# Reading a nanobody interface, mutant by mutant

The target is a carboxymuconolactone decarboxylase-like domain-containing protein from Pseudomonadota.

Target sequence: MDTRDLHDKGLKLRREIFGREAVEQRMNAFGAFGEPLQNMINTYAYGDVWSRSTLPLKTKSLAAIAMTAAIGRAAELRVHVNGALTNGCTAEEIREVLLLVALYCGIPAANEGHRIAHDVLRERGAA

Starting nanobody, numbered sequentially rather than by an antibody scheme: QVQLQESGGGLVQPGGSLRLSCAASGFDFDLYIMSWVRQAPGEGREWVSYITSEKGKTYYARSVKGRFTIARDNVKNTLYLLMDSLKSDDTAVYYCARAIKGPNGKLKYNHWGQGTQVTVSS

Predicted complex (target, then binder):
């Protein structure tokens, strides 16, 4: 499978998780400057790592929430909370992961994590 | 631990009214979209109505609009469906379901109640 095949596979999965419009906006956000990174994201993040079957998508999403909350990557945490809800995680499961973040990584990281997760949940429930 | 329990179904004559209730427990009720979905004998599930979490916006299937009213009580964690002007076509098992918006705007249902039977017959 060549890198073009991985790219197309990854883009398909990315669109299933986040929606076509949101993915197009992200891919085009920085024009030609951002294109090589977006190709890497489609190919290797989604075409390879997220497409592997040993861990279900749901499990990968919970892990990604824990890691991005712990290291203070607020924009990526928001992405992965959205992805987690699409991948079948519940608000309750996300809350439990953020409680683990509080225990092992500190309450300030968990506070920011709770705020971001709550905002996403409100957006996905407020339509 | 998530639990949705419907009640209020029964036998009613055409033109009659019923109020369905759905008691919710084990989750933060006011974070979720709540929905009524029905299933007539031998048919697939048909969406009836939903109500959003914060602003309480209501949406209805065309077949029930103007006759049914969805409401939620976030203090009592209870969803309601007030059904007026009932017709034989409304005969079904009515399910309470919790949902969120999917990335394409359609609802994703992640928990279902047991259902309550509504029968409209003369």
């Amino acid at each position: 499978m060549d890198t073009r095949d991985l790219h197309d596979k990854g883009l398909k999965l990315r669109r299933e998780i986040f929606g076509r419009e949101a993915v197009e906006q992200r891919m085009n956000a920085f024009g030609a400057f951002g294109e090589p990174l977006q190709n890497m994201i489609n190919t290797y993040a989604y075409g390879d790592v997220w497409s592997r079957s040993t861990l279900p998508l749901k499990t990968k999403s919970l892990a990604a929430i824990a890691m991005t909350a712990a290291i203070g990557r607020a924009a990526e945490l928001r992405v992965h909370v959205n992805g987690a809800l699409t991948n079948g995680c519940t608000a309750e499961e996300i809350r439990e992961v953020l409680l683990l973040v509080a225990l092992y990584c500190g309450i300030p990281a968990a506070n920011e994590g709770h705020r971001i997760a709550h905002d996403v949940l409100r957006e996905r429930g407020a339509a | 631990q998530v639990q949705l329990q419907e009640s209020g179904g029964g036998l009613v004559q055409p033109g009659g009214s019923l109020r369905l209730s759905c008691a919710a427990s084990g989750f933060d009720f006011d974070l979720y979209i709540m929905s009524w979905v029905r299933q007539a004998p031998g048919e697939g599930r048909e969406w009836v109505s939903y109500i959003t979490s914060e602003k309480g916006k209501t949406y209805y299937a065309r077949s029930v609009k103007g006759r049914f009213t969805i409401a939620r009580d976030n203090v009592k964690n209870t969803l309601y469906l007030l059904m007026d002007s009932l017709k034989s076509d409304d005969t079904a098992v009515y399910y309470c379901a919790r949902a969120i918006k999917g990335p394409n705007g359609k609802l994703k249902y992640n928990h279902w109640g047991q259902g309550t039977q509504v029968t409209v017959s003369s």

Every effect on binding described here, like every structure, is computed rather than measured.

## 1. I33Q

In the binder's CDR1 loop, I33 rests against G125 of the target. What happens when it becomes a polar glutamine?

Prediction: I33Q is computed to be unfavorable, so the starting sequence remains the working design. The mutant has no reliable bound structure to inspect. Glycine leaves a flat stretch of backbone exposed, which may suit a nonpolar neighbor better than a flexible amide.

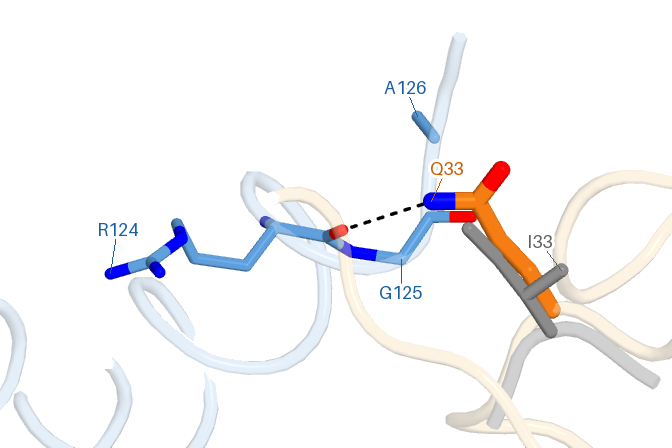
I33Q beside target R124, G125 and A126, with the old side chain gray, the new one orange and target residues blue. In every panel, a dashed line is a polar contact in that particular model; only those that persist from model to model count as bonds in the text.

## 2. D28N/K101S

Binder D28, in CDR1, has no consistent target partner. K101, in CDR3, touches target A127 and hydrogen-bonds to R124 through its own backbone. What follows from neutralizing both with D28N/K101S?

Prediction: The pair is expected to reduce affinity and is dropped. The mutant cannot be placed on the target with any certainty, and neither substitution can be blamed alone.

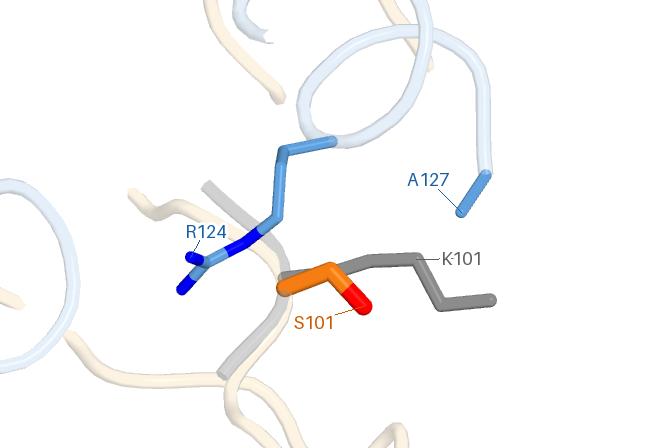
K101S shown with target R124 and A127.

## 3. E54D/G102L

E54, in CDR2, lies against target R122 and forms a salt bridge with it, while G102, in CDR3, only grazes target R124. How does a shorter acid fare together with a new leucine?

Prediction: E54D/G102L is strongly favored by the calculation and becomes the working design. D54 gives up the salt bridge and meets target A126, while L102 settles on L85 and T86. Binder L31 gains target R122, binder P103 trades I17 and T86 for N82, and K101 loses a backbone hydrogen bond to R124. Burying leucine against leucine is a plausible source of the gain, but the two substitutions share the credit.

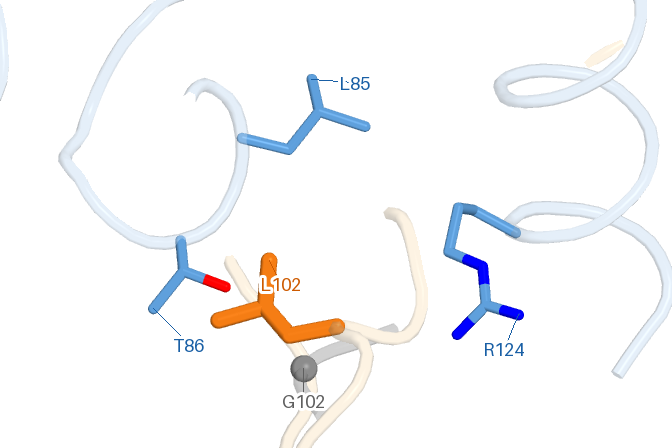
G102L shown with target L85, T86 and R124.

## 4. L31Y

L31, in CDR1, nestles against H118, L121 and R122 on a target helix. How does a larger, aromatic tyrosine compare?

Prediction: L31Y underperforms in silico, and leucine stays. The tyrosine hydrogen-bonds to H118 and still touches H118 and R122, but no longer L121. The new bond apparently does not make up for replacing the compact aliphatic side chain.

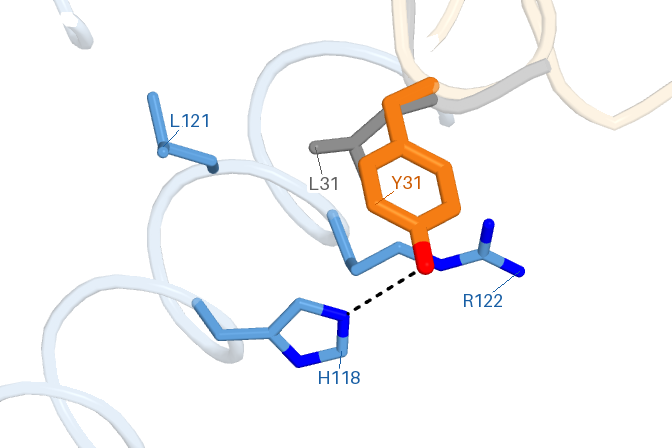
L31Y beside target H118, L121 and R122.

## 5. L31D

The same binder leucine offers a nonpolar surface to target H118, L121 and R122. What if it becomes aspartate, a negative charge near that arginine?

Prediction: L31D is predicted to weaken binding greatly and is discarded. No dependable bound arrangement emerges. A likely reason is that aspartate removes hydrophobic surface and is costly to strip of water, even with an arginine nearby.

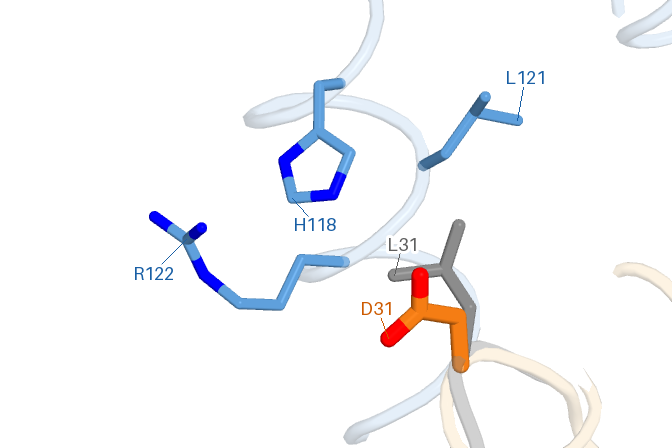
L31D laid onto the earlier design's pose, with target H118, L121 and R122.

## 6. K101W

Binder K101 pairs backbone to backbone with target R124 and leans on A127, the last residue of the target chain. What does tryptophan do here?

Prediction: The calculation strongly disfavors K101W, so it is not kept. W101 retains the backbone pairing, adds contact with R124 and hydrogen-bonds to the A126 backbone, but leaves A127. Binder T52 and P103 gain contacts, whereas L102, P103 and N110 lose target L85, N82 and T90, respectively. The bulky ring may unsettle the rest of CDR3, and the lost charge may also matter.

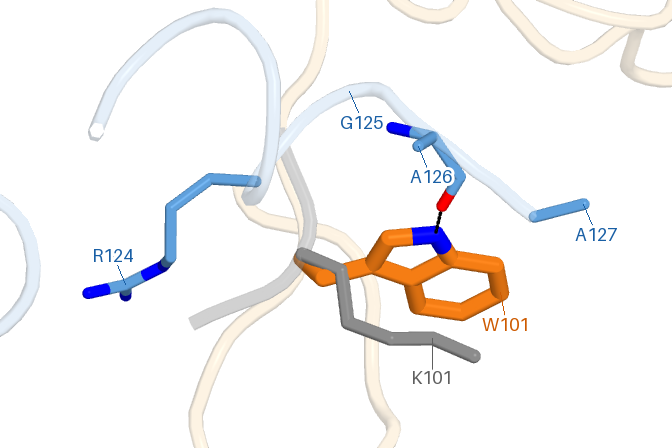
K101W among target R124, G125, A126 and A127.

## 7. L102G/P103I

In CDR3, L102 covers target L85 and T86, and P103 sits against F18, N82 and R124. What comes of restoring glycine at 102 while placing isoleucine at 103?

Prediction: L102G/P103I is computed to be unfavorable, and the working design stands. G102 merely brushes R124, while I103 touches F18 and G19. Binder Y32 and T52 pick up target A91 and A126. Losing the leucine's contacts and the proline's rigidity could both hurt, but this mutant cannot separate them.

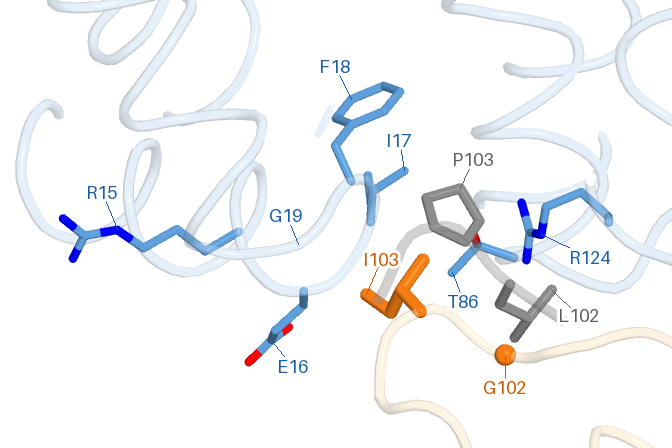
L102G/P103I with target R15 through G19, T86 and R124.

## 8. D54M

Binder D54 lies against target A126. How does a long, nonpolar methionine fare beside that alanine?

Prediction: D54M is expected to reduce affinity and is set aside. M54 finds no lasting partner. Binder L31 loses target H118, L102 loses L85, and the hydrogen bonding between K101 and target R124 rearranges, although P103 gains G19 and T86. The position seems to offer a long hydrophobic chain nowhere to bury itself.

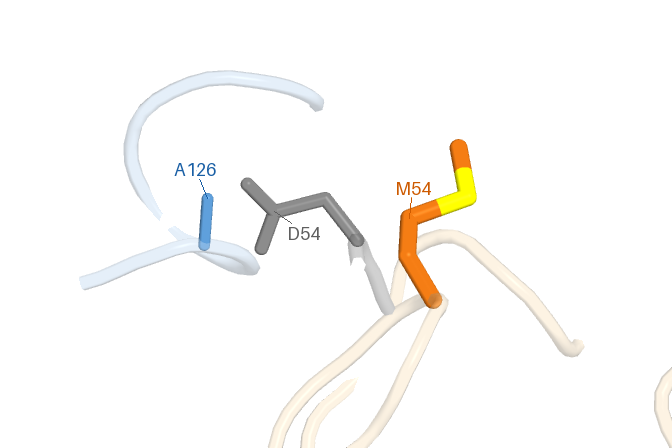
D54M shown with target A126.

## 9. K101R

Binder K101 still holds the backbone of target R124 and touches A127. Does exchanging one positive side chain for another matter?

Prediction: K101R outperforms the working design in silico and is carried forward. Arginine makes the same contacts, so they do not explain the gain. Its broad guanidinium group might interact better with the nearby end of the target chain, though that is conjecture.

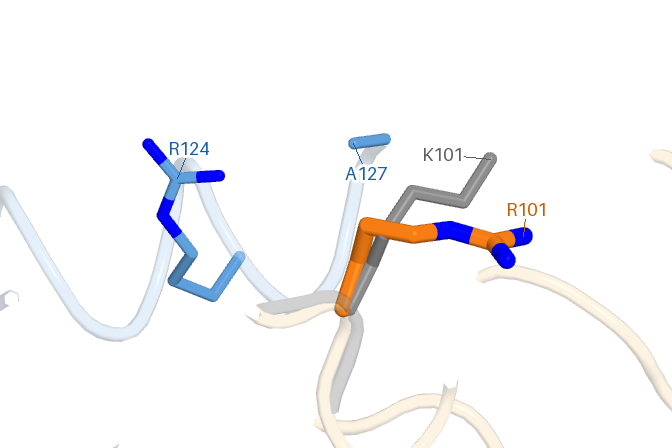
K101R beside target R124 and A127.

## 10. R101L

Binder R101 now supplies the backbone bond to target R124 and the contact with A127. What if it becomes leucine, a nonpolar partner for the alanine?

Prediction: R101L is predicted to weaken binding, so arginine stays. Once more the contacts are unchanged and give no explanation. Together with the tryptophan result, this suggests that the position prefers a long, positively charged side chain.

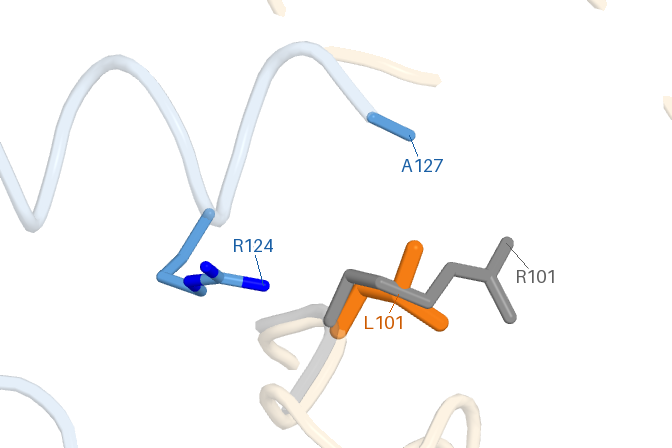
R101L beside target R124 and A127.

## 11. K108Y

Farther along CDR3, K108 makes only glancing contact with G88 in a target loop. What does tyrosine change?

Prediction: K108Y is expected to enhance affinity and joins the working design. Y108 lies against G88 and hydrogen-bonds to its backbone. Glycine's exposed main chain probably suits a residue that offers both a flat ring and a hydroxyl group.

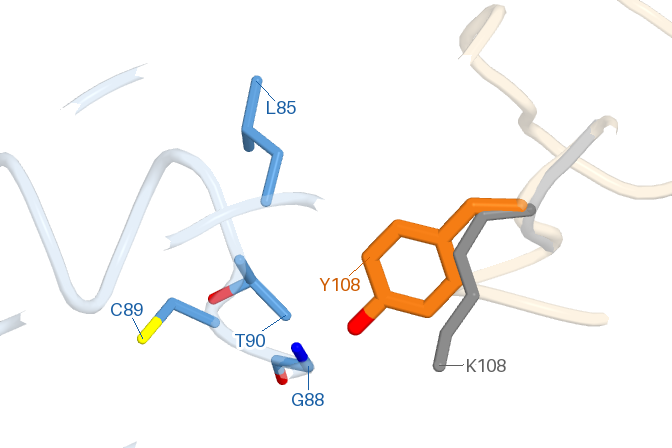
K108Y with target L85, G88, C89 and T90.

## 12. S53Q

S53, in CDR2, sits against target G125 and pairs with it backbone to backbone, while its hydroxyl bonds to the main chain of G125 and A126. How does glutamine, a longer hydrogen-bonding residue, compare?

Prediction: S53Q is computed to be highly unfavorable and is rejected. The mutant yields no trustworthy placement on the target. Serine probably works at a distance too short for glutamine, whose extra length would push the two backbones apart.

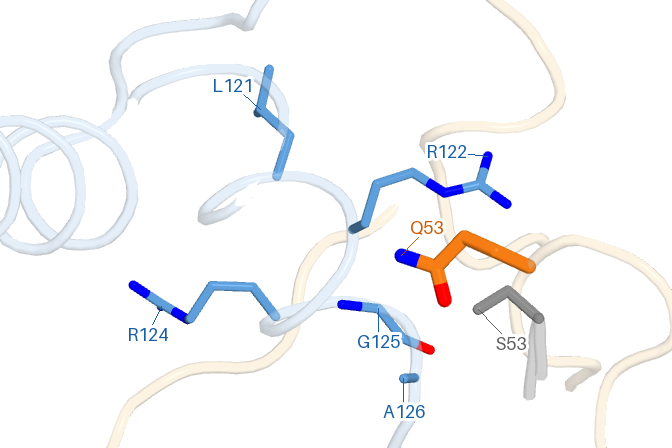
S53Q with target L121, R122, R124, G125 and A126.

## 13. N104E

In CDR3, the side chain of N104 hydrogen-bonds to the backbone of target E16. What happens with glutamate in its place?

Prediction: N104E underperforms by a wide margin in silico and is not adopted. The bond disappears, and E104 only skims target R15 and G19. Despite some gains elsewhere, binder I100, L102 and P103 lose target R124, L85 and N82, respectively. A carboxylate cannot donate a hydrogen bond and may be repelled by E16, perhaps shifting the loop.

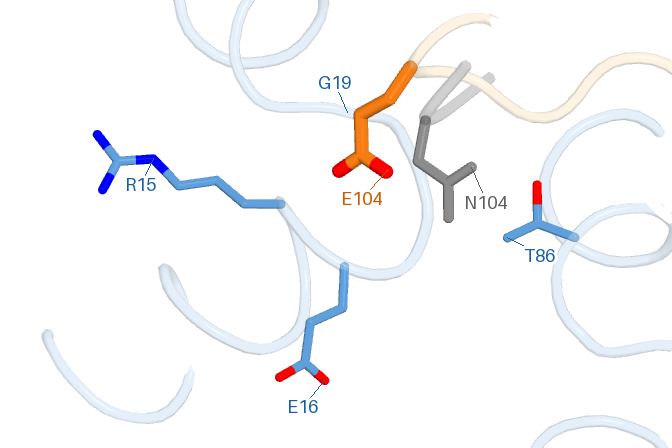
N104E near target R15, E16, G19 and T86.

## 14. N104D

Binder N104 reaches the target E16 backbone with a short amide. What about aspartate, which is charged but almost identical in shape?

Prediction: The calculation disfavors N104D, and asparagine remains. D104 has no persistent target contact. Binder P103 loses target N82, while R101 gains a bond to the A127 backbone. Since both acids lose the E16 bond, the amide's ability to donate it is probably what counts.

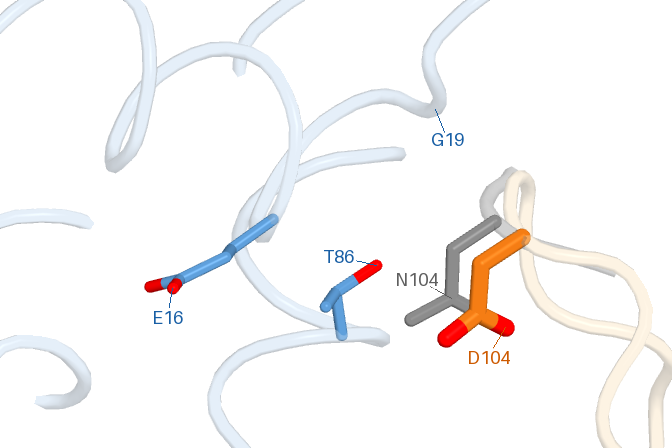
N104D near target E16, G19 and T86.

## 15. D54S

The only steady partner of binder D54 is target A126. What is the effect of a small, uncharged serine?

Prediction: D54S leaves predicted binding about the same, and the working design keeps aspartate. S54 makes just faint contact with A126. Neither the charge nor that contact seems essential, and the contrast with methionine suggests that a small polar residue is enough.

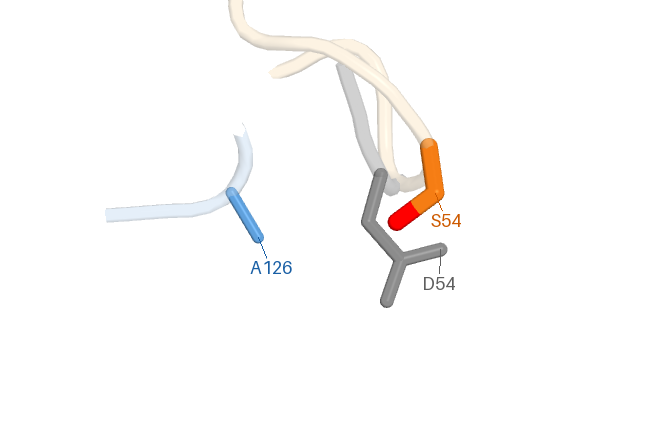
D54S shown with target A126.

## 16. L31Y

With R101 and Y108 now in the binder, L31 touches target H118 and R122. How does tyrosine fare in this setting?

Prediction: Here L31Y is expected to reduce affinity sharply, and leucine is retained. Y31 hydrogen-bonds to H118 and touches H118, L121 and R122, but binder N104 loses its bond to target E16. Tyrosine has now been disfavored both with and without the L121 contact, so local contacts do not explain the result. Its bulk may alter how the whole nanobody sits.

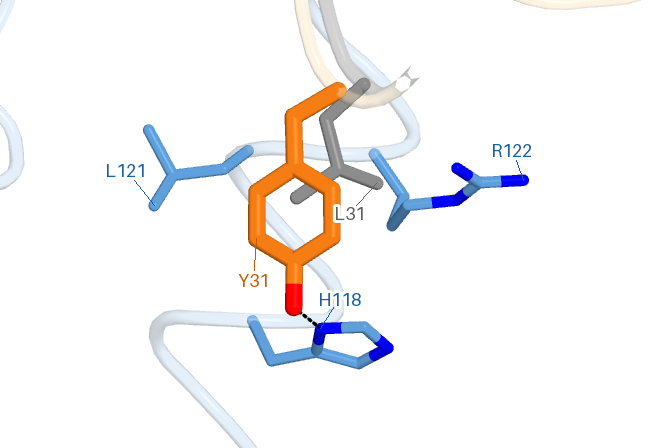
L31Y with target H118, L121 and R122.

## What this target wants from a binder

The best design overall carries E54D/K101R/G102L/K108Y. It is predicted to bind far more strongly than the starting nanobody, and its interface is modelled with confidence.

Final sequence: QVQLQESGGGLVQPGGSLRLSCAASGFDFDLYIMSWVRQAPGEGREWVSYITSDKGKTYYARSVKGRFTIARDNVKNTLYLLMDSLKSDDTAVYYCARAIRLPNGKLYYNHWGQGTQVTVSS

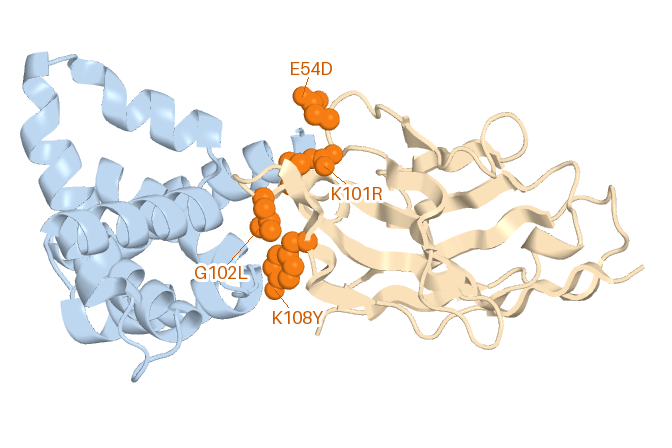
The whole final complex, with the target pale blue, the binder pale orange and the side chains of E54D/K101R/G102L/K108Y as orange spheres.

The predictions favor a binder that combines compact hydrophobic contacts with hydrogen bonds to the target's backbone. CDR3 carries much of the modelled interface. Its nonpolar I100, L102 and P103 cover target F18, N82, L85, T86 and R124, although none is tested by a single substitution. Position 101 favors a long positive side chain, arginine over lysine. Position 104 favors asparagine for the target E16 backbone, and 108 favors tyrosine against target G88. Binder R98 forms a salt bridge with target E92, and binder V2 and N110 touch E92 and T90, but these positions are untested.

In the other loops, the calculation favors aliphatic residues at binder 31 and 33, facing target H118, R122 and G125, and a small serine at 53 against the backbone of G125 and A126. Position 54 accepts either aspartate or serine.

The predictions argue against acids at 31 or 104, tyrosine at 31, glutamine at 33 or 53, methionine at 54, and leucine or tryptophan at 101. They also favor judging a substitution across the whole interface, since a larger side chain can gain local contacts while the design as a whole loses predicted affinity.